# Mutating an antibody Fv against a MOSC domain-containing protein

Target, from an Acidimicrobiia bacterium: MAHVTGIHISEDTWPGRPHSVEEVEAIAGQGLVGDRKFGARRQISIVSTEELDEAAAKLGDAIPMGSTRRQITISEGRFTREPGSAIRLGDVVVEVAGDCSPCDEMEESVGPGARAALVQLGGVVGAIVEGGVIRVGDPVEFE

Starting Fv: VH: EVQLVESGGGLVKPGGSLKLSCTASGFTFSKSWMSWVRQTPEKRLEWVAFIGQDNDLVYYPDTVKGRFTISRDNAENTLYLQMSSLKSEDTAIYYCARSTPSSLDYWGLGTTLTVSS VL: DIQMTQSPSSLSASLGGRVTITCKASQDIRDVLAWYQHKPGKGPRLLIHYVYYLLPGIPSRFSGSGSGRDYSFSISNLEPEDVATYYCLQILEDDSFGAGTKLELK

Here is the predicted structure of the unmutated complex.
Amino acid sequence: MAHVTGIHISEDTWPGRPHSVEEVEAIAGQGLVGDRKFGARRQISIVSTEELDEAAAKLGDAIPMGSTRRQITISEGRFTREPGSAIRLGDVVVEVAGDCSPCDEMEESVGPGARAALVQLGGVVGAIVEGGVIRVGDPVEFE
Amino acid sequence: EVQLVESGGGLVKPGGSLKLSCTASGFTFSKSWMSWVRQTPEKRLEWVAFIGQDNDLVYYPDTVKGRFTISRDNAENTLYLQMSSLKSEDTAIYYCARSTPSSLDYWGLGTTLTVSS
Amino acid sequence: DIQMTQSPSSLSASLGGRVTITCKASQDIRDVLAWYQHKPGKGPRLLIHYVYYLLPGIPSRFSGSGSGRDYSFSISNLEPEDVATYYCLQILEDDSFGAGTKLELK
Repeated sequence: MAHVTGIHISEDTWPGRPHSVEEVEAIAGQGLVGDRKFGARRQISIVSTEELDEAAAKLGDAIPMGSTRRQITISEGRFTREPGSAIRLGDVVVEVAGDCSPCDEMEESVGPGARAALVQLGGVVGAIVEGGVIRVGDPVEFE
Repeated sequence: EVQLVESGGGLVKPGGSLKLSCTASGFTFSKSWMSWVRQTPEKRLEWVAFIGQDNDLVYYPDTVKGRFTISRDNAENTLYLQMSSLKSEDTAIYYCARSTPSSLDYWGLGTTLTVSS
Repeated sequence: DIQMTQSPSSLSASLGGRVTITCKASQDIRDVLAWYQHKPGKGPRLLIHYVYYLLPGIPSRFSGSGSGRDYSFSISNLEPEDVATYYCLQILEDDSFGAGTKLELK
């Protein structure tokens, strides 16, 4: 069963570095309180350890939690990436926009080769449609 | 079925003002993001305003910032575009559209604004 | 601002044929790209979002591809109802459209 294993928040865009928190308030239509993506159209990113383990194998090196700059890490699962699908994080519901494609800022954060290694393995982005508080340990459901 | 119906277009002189409306049905309006997009006489599509679930989250391109105001009344399922200081280049068909994180998925039929002496 | 360069501006093709339209972005738009069909007197119709994904009810003869800055849209087995203007849209930031491609039948 999938569950939230990490939450990483940054008030600043790159080169500001995310910091770990145990919980975060999610506001429907707006995003995660205190995070740089608050008010953006794609407000929340979710990555899974299962996909990251595959990316790390391709990279030949570890990918530390939070280094990809995705806000929510979940313990397992592979994303469908189709727009409009939903992911439940405890009481919070996220509508998936699509793949969270790797970018140069993410590669600079993780290390050389990460952009190629994270193709289709770097999680999804979306928007919050039902708000609440997301906590490390919360159950995760793909709806 | 999702329906969006624009109204309020017309002929206005340069420097004038006009308010467009868009009534929505077939979906939960108060939970959806909305946009206004216009089609110029040259058939170009241009985004002109975005609004989140309430009136506190709005965005505009520089071309209309300060002259156009998007707003919504969730109790009436209605989206608005207040336009002022109108210019001839504002002549267009104006569409309201429902915004998602990845697209503008439903559009109305449009209402025409003509700005002419 | 992200500029979308759409080519060609117009196309003429035979029934049953295949056409391809391209959009090039001025910067990486991370696959946040949609394709629209627009006919006079109607609102634009979303065909494809996030590069590849057809909306419900859109025939599989429509397809999209691409990544980064370079995206393509194709119609195979062209039918009379496909006569329209087609637009790409990027929504990574400050929504911007390609200039459009008018498709006509020979």

Binder residues are marked HC (heavy chain) or LC (light chain), and unmarked residues are the target's. Numbering is sequential along each chain.

The site is mostly loops and strands. Arg41 and Arg42 meet both antibody chains, with Gly29 and Gly39 on the HC side and Pro83, Asp99 and Ser101 on the LC side.

All structures and binding effects here are computed, not measured. Each mutant is built on the best design so far, the incumbent.

## Mutant 1

Problem: HC Leu57 rests on Gly39, and LC Tyr53 on Glu82 and Pro83. LC Ile91 packs against Arg41, and its backbone hydrogen-bonds to Arg42. How does HC Leu57Val + LC Tyr53Phe + LC Ile91Pro compare with the incumbent?

Solution: It is predicted to bind far more weakly, with no reliable pose. Proline may distort the CDR-L3 backbone beside Arg42.

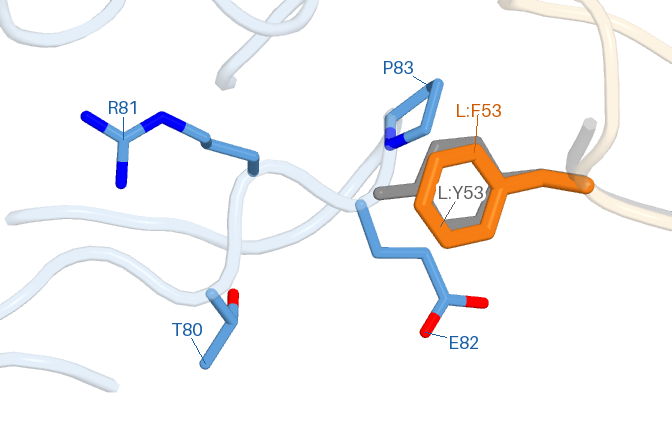
LC Tyr53Phe overlaid on the incumbent's pose near Glu82 and Pro83, with the old side chain gray, the new orange and the target blue. Here and below, any dashes link polar atoms that lie close in one sampled model; the text goes by what most predictions agree on, which may be fewer bonds.

## Mutant 2

Problem: HC Pro101 lies against Glu95, Ala97 and Ala127, with a backbone hydrogen bond to Arg42. LC Asp28 salt-bridges Arg115. Is HC Pro101Tyr + LC Asp28Asn worth synthesizing for tighter binding?

Solution: No, predicted binding is much worse, and the pose is uncertain. Tyrosine may loosen or crowd CDR-H3, while neutral asparagine cannot form a salt bridge.

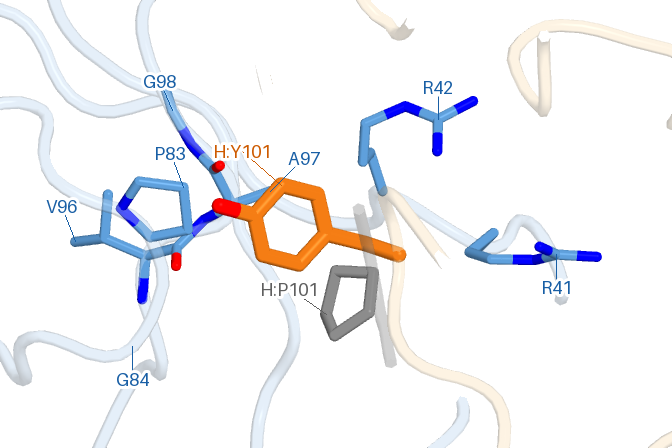
HC Pro101Tyr overlaid on the incumbent's pose near Arg42 and Ala97.

## Mutant 3

Problem: HC Trp33 covers Gly29, Arg41, Gln43 and Ala127, and HC Gln53 meets Gly29. Does HC Trp33Thr + HC Gln53Ile help or harm?

Solution: It harms predicted binding. Threonine makes no lasting contact, and isoleucine settles on Ala28. Removing the large ring probably leaves space unfilled.

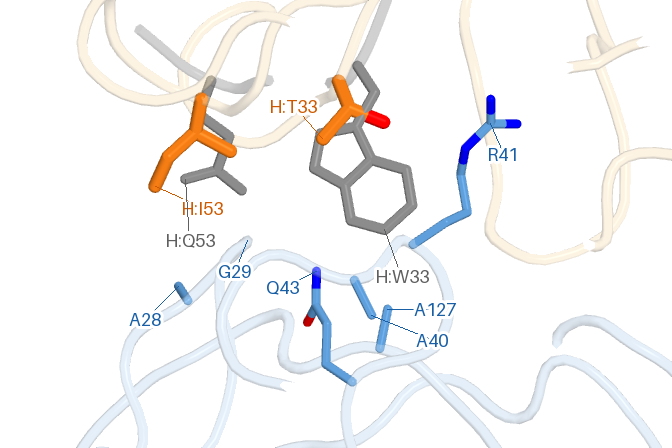
HC Trp33Thr + HC Gln53Ile with Ala28, Gly29 and Arg41.

## Mutant 4

Problem: LC Arg30 hydrogen-bonds to Ser101 and packs on it and Cys103, close to the like-charged Arg70. LC Tyr50 covers Pro83 and Ala97 to Asp99, hydrogen-bonding to Asp99's backbone. What is the likely effect of LC Arg30Tyr + LC Tyr50Thr?

Solution: Likely a large loss in modelled binding, with no dependable pose. Disrupting two hydrogen-bonding side chains may outweigh any relief of charge repulsion.

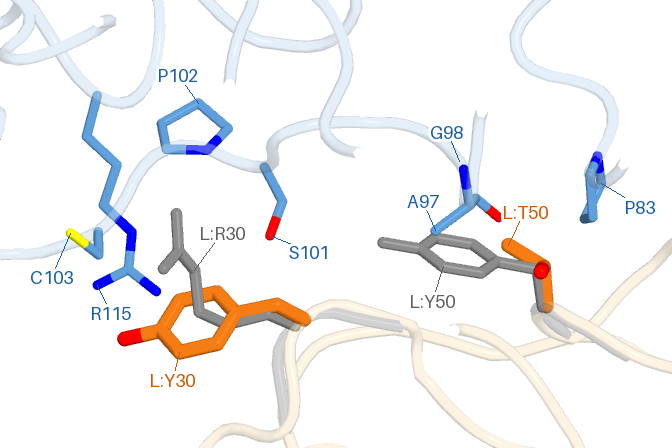
LC Arg30Tyr + LC Tyr50Thr overlaid on the incumbent's pose near Pro83 and Ser101.

## Mutant 5

Problem: LC Tyr50 spans Pro83 and Ala97 to Asp99, while LC Glu93 only grazes Arg42. How does LC Tyr50Asn + LC Glu93Tyr compare?

Solution: It is expected to bind far more weakly, and its placement is unclear. Asparagine probably lacks the ring's reach, and losing an acid near Arg42 may also cost.

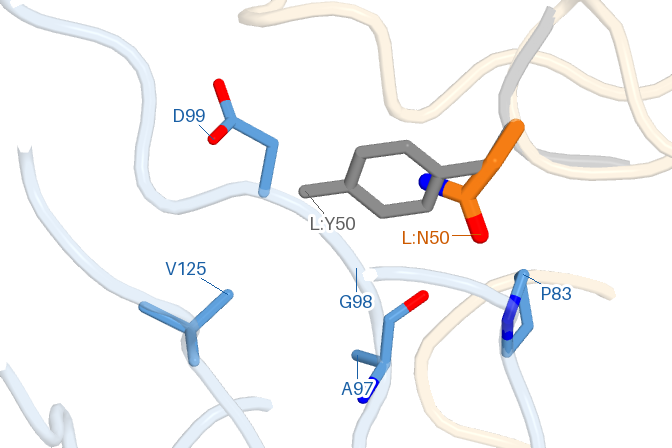
LC Tyr50Asn overlaid on the incumbent's pose near Pro83 and Asp99.

## Mutant 6

Problem: HC Tyr59 hydrogen-bonds to Gly39's backbone, and LC Arg30 engages Ser101 and Cys103. Is HC Tyr59His + LC Arg30Ile worth making?

Solution: No, it is predicted to bind worse. Histidine holds no steady contact, isoleucine only brushes Arg42 and Ser101, and LC Ile91 slips off Arg41. Both replacements seem too short to preserve the hydrogen bonds.

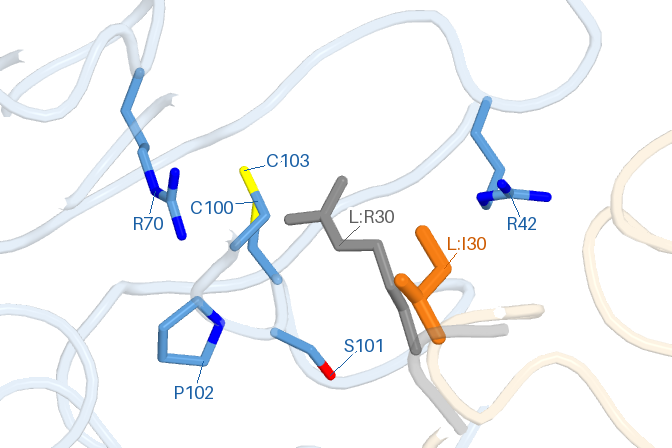
LC Arg30Ile with Arg42, Ser101 and Cys103.

## Mutant 7

Problem: HC Trp33 covers Gly29, Arg41, Gln43 and Ala127, while HC Gly52 has no stable contact. Does HC Trp33Gln + HC Gly52Leu help or harm?

Solution: It helps predicted binding and becomes the incumbent. Glutamine barely reaches Arg41 and Gln43, but leucine packs on Gly39. Gln30 gains a hydrogen bond from HC Asp54 and packing from HC Leu57. Shifting bulk into CDR-H2 may seat that loop better, though neither mutation is tested alone.

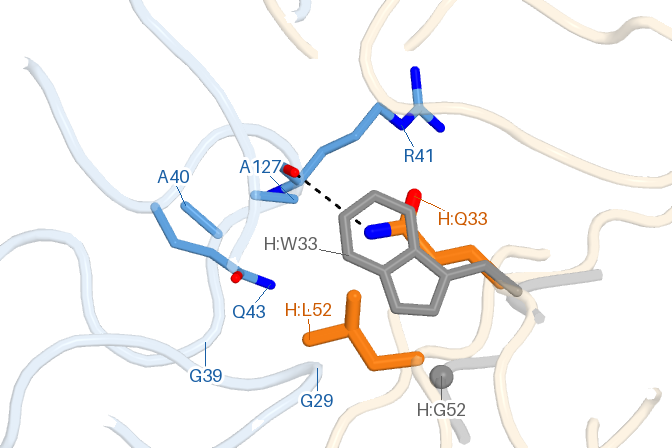
HC Trp33Gln + HC Gly52Leu with Gly39, Arg41 and Gln43.

## Mutant 8

Problem: HC Leu52 sits on Gly39, HC Thr100 skims Arg41, and LC Ile91 engages Arg41 and Arg42. What is the likely effect of HC Leu52Phe + HC Thr100Ile + LC Ile91Pro?

Solution: Likely a steep drop in computed binding, without a trustworthy pose. The proline, shared with mutant 1, is again suspect, and phenylalanine may crowd Gly39.

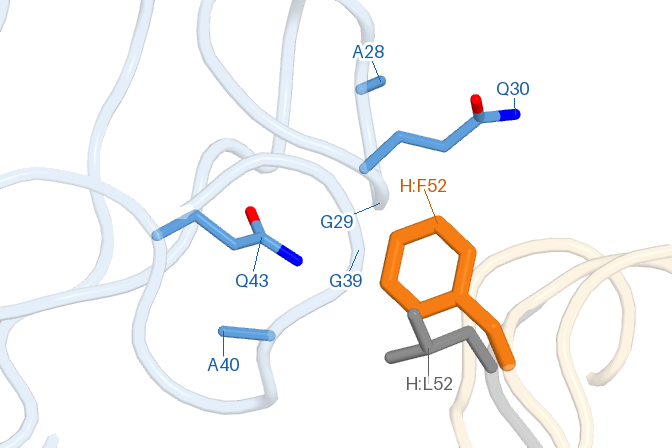
HC Leu52Phe overlaid on the incumbent's pose near Gln30 and Gly39.

## Mutant 9

Problem: HC Pro101 contacts Arg42, Glu95, Ala97 and Ala127, and LC Val32 lightly touches Arg42. How does HC Pro101Gln + LC Val32Glu compare?

Solution: It is predicted to bind much more weakly, with no credible pose. Glutamate could in principle pair with Arg42, but burying its charge or losing proline's rigidity may cost more.

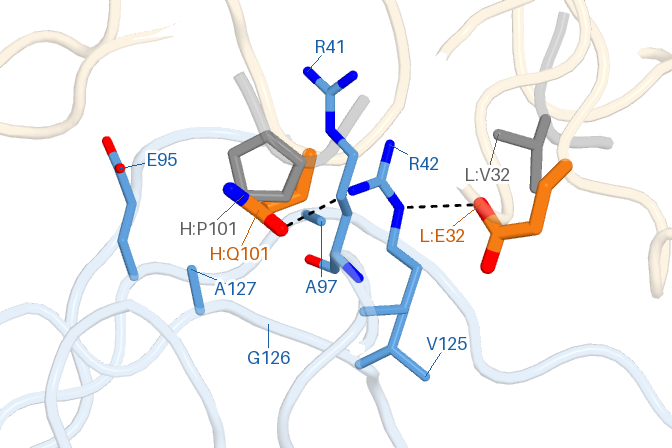
HC Pro101Gln + LC Val32Glu with Arg42, Glu95 and Ala97.

## Mutant 10

Problem: HC Leu52 packs on Gly39, and LC Tyr53 on Glu82 and Pro83. Is HC Leu52Ile + LC Tyr53Arg worth synthesizing?

Solution: No, expected binding is far worse, and the pose is unresolved. Isoleucine's branch near the backbone may fit poorly, and arginine offers Pro83 no ring.

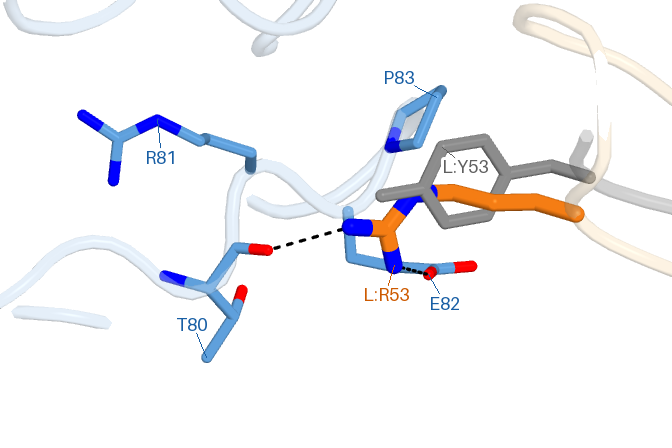
LC Tyr53Arg with Arg81, Glu82 and Pro83.

## Mutant 11

Problem: HC Leu52 meets Gly39, HC Gln53 meets Gly29, and LC Tyr50 covers Pro83 and Ala97 to Asp99. Does HC Leu52Asn + HC Gln53Asn + LC Tyr50Arg help or harm?

Solution: It greatly harms predicted binding, leaving no convincing pose. Polar replacements for leucine and tyrosine probably sacrifice packing, despite arginine's possible attraction to Asp99.

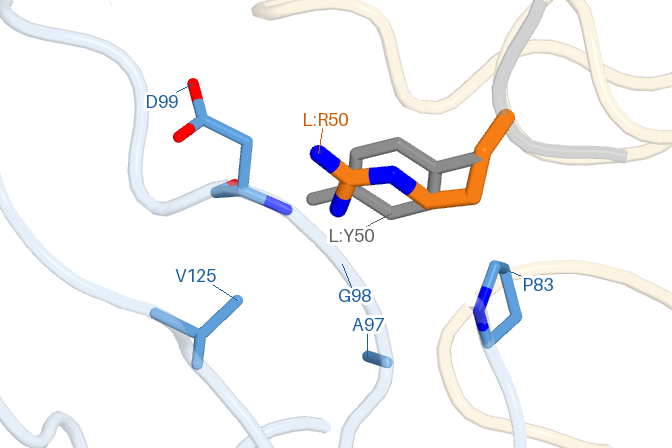
LC Tyr50Arg overlaid on the incumbent's pose near Pro83 and Asp99.

## Mutant 12

Problem: HC Leu57 lies on Gln30 and Gly39, and LC Leu92 hydrogen-bonds to Arg42 through its backbone. What is the likely effect of HC Leu57Phe + LC Leu92Asn?

Solution: Likely a gain in modelled binding, so this is the new incumbent. Phenylalanine adds Phe38 to leucine's contacts, asparagine keeps the backbone bond, and HC Gln33 now packs on Arg41. The broader ring plausibly contributes, though the pair is not separated.

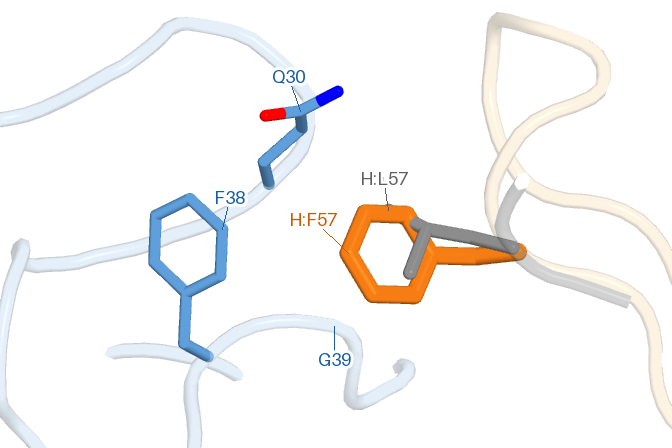
HC Leu57Phe with Gln30, Phe38 and Gly39.

## Mutant 13

Problem: HC Gln53 rests on Gly29, while LC Leu33 has no regular target contact. How does HC Gln53Leu + LC Leu33Val compare?

Solution: It is predicted to bind about as well, so the incumbent stays. Leucine still meets Gly29, valine stays clear of the target, and HC Gln33 loses its packing on Arg41. Contact with Gly29 apparently needs no polar side chain.

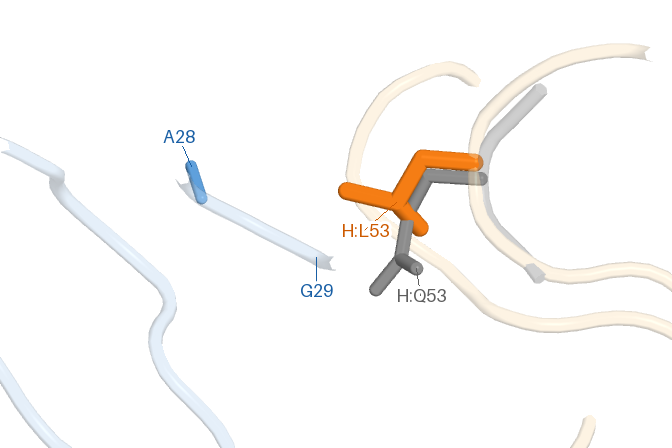
HC Gln53Leu with Ala28 and Gly29.

## Mutant 14

Problem: LC His49, in the framework, touches Pro83, and LC Tyr53 touches Glu82 and Pro83. Is LC His49Phe + LC Tyr53Lys worth making?

Solution: No, computed binding is much worse, and no firm pose emerges. Like arginine in mutant 10, flexible lysine may be a poor substitute for a ring against Pro83.

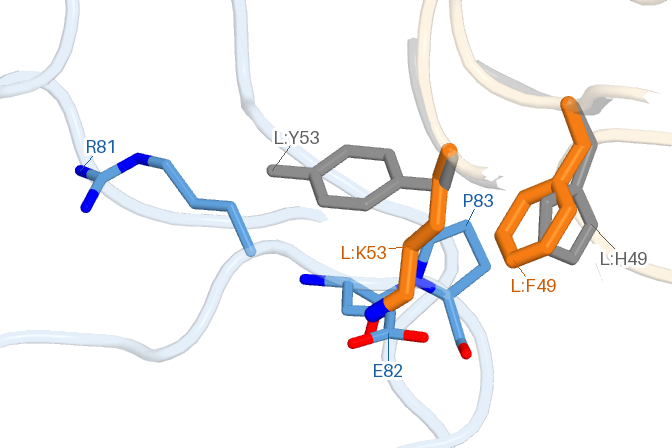
LC His49Phe + LC Tyr53Lys overlaid on the incumbent's pose near Glu82 and Pro83.

## Mutant 15

Problem: HC Gln33 packs on Arg41 and hydrogen-bonds to its backbone. HC Phe57 covers Gln30, Phe38 and Gly39. Does HC Gln33Trp + HC Phe57Lys help or harm?

Solution: It badly harms predicted binding. Tryptophan regains its original contacts and LC Val32 packs on Arg42, but lysine scarcely reaches Gln30. HC Gln53 loses Gly29, and HC Asp54 loses its bond to Gln30. CDR-H2 seems dislodged, through the missing ring or through tryptophan crowding HC Leu52.

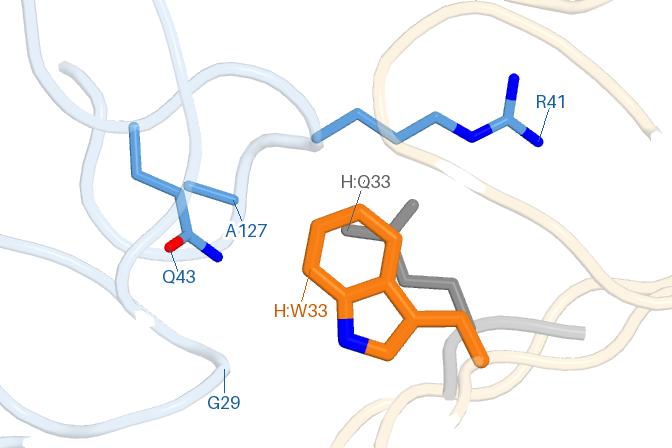
HC Gln33Trp with Gly29, Arg41, Gln43 and Ala127.

## Mutant 16

Problem: LC Asp28 salt-bridges Arg115, and LC Tyr50 covers Pro83 and Ala97 to Asp99, hydrogen-bonding to Asp99's backbone. What is the likely effect of LC Asp28Glu + LC Tyr50Phe?

Solution: Likely a loss in modelled binding. The salt bridge survives and LC Val32 packs on Arg42, but phenylalanine keeps only Pro83, Ala97 and Gly98. The missing hydroxyl, and with it the bond to Asp99, is the probable cause.

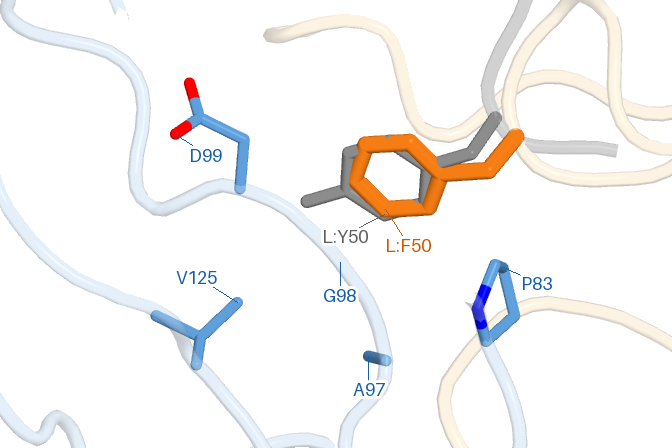
LC Tyr50Phe with Pro83, Ala97, Gly98 and Asp99.

## Mutant 17

Problem: HC Gln33 engages Arg41, HC Asp54 hydrogen-bonds to Gln30, and LC Tyr53 lies on Glu82 and Pro83. How does HC Gln33Phe + HC Asp54Asn + LC Tyr53Trp compare?

Solution: It is predicted to bind more tightly and takes over as the incumbent. Phenylalanine covers Gly29, Arg41 and Ala127, asparagine keeps the Gln30 bond, and tryptophan extends to Arg81. HC Gln53 gains a hydrogen bond to Ala28's backbone, HC Asp56 gains one to Gln30, and LC Val32 packs on Arg42. Wider aromatic coverage may explain the gain, though no mutation is isolated.

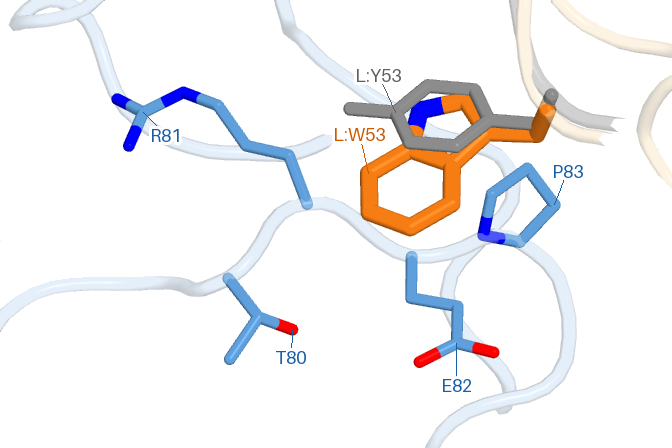
LC Tyr53Trp with Arg81, Glu82 and Pro83.

## The best design

Mutant 17 is the overall best, with a confidently modelled interface and far better predicted binding than the start. It carries HC Trp33Phe + HC Gly52Leu + HC Asp54Asn + HC Leu57Phe + LC Tyr53Trp + LC Leu92Asn.

Final Fv: VH: EVQLVESGGGLVKPGGSLKLSCTASGFTFSKSFMSWVRQTPEKRLEWVAFILQNNDFVYYPDTVKGRFTISRDNAENTLYLQMSSLKSEDTAIYYCARSTPSSLDYWGLGTTLTVSS VL: DIQMTQSPSSLSASLGGRVTITCKASQDIRDVLAWYQHKPGKGPRLLIHYVYWLLPGIPSRFSGSGSGRDYSFSISNLEPEDVATYYCLQINEDDSFGAGTKLELK

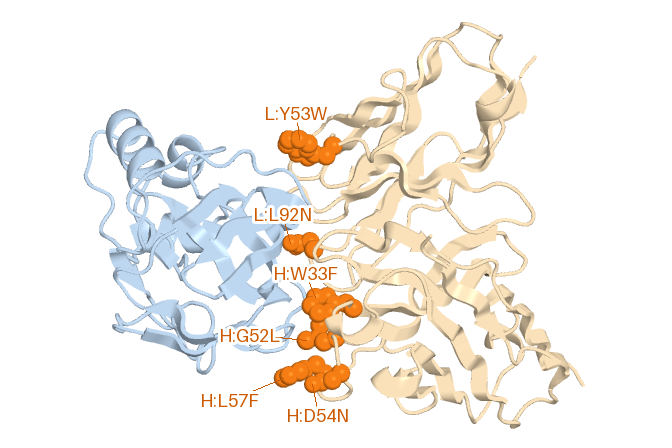
The final complex, with the target pale blue, the binder pale orange and side chains that differ from the start as orange spheres.

## What this target wants

Every mutant combines mutations, so preferences at single positions are inferences.

Around Arg41 and Arg42, the predictions favor keeping the backbone hydrogen bonds from HC Pro101, LC Ile91 and LC Asn92. Arg41 also takes packing from HC Phe33 and HC Phe50 and a salt bridge from LC Asp95.

Along Gln30, Phe38 and Gly39, they favor hydrophobic cover from HC Leu52 and HC Phe57, with hydrogen bonds from HC Asn54, HC Asp56 and HC Tyr59. On the other side, they favor LC Trp53's broad ring over Pro83, LC Tyr50's ring and hydroxyl toward Asp99, LC Arg30's reach to Ser101, and an acid at LC 28 facing Arg115.

The predictions argue against proline at LC 91, replacing HC Pro101 or LC Tyr50, and trading the rings at HC 57 or LC 53 for long, positively charged side chains.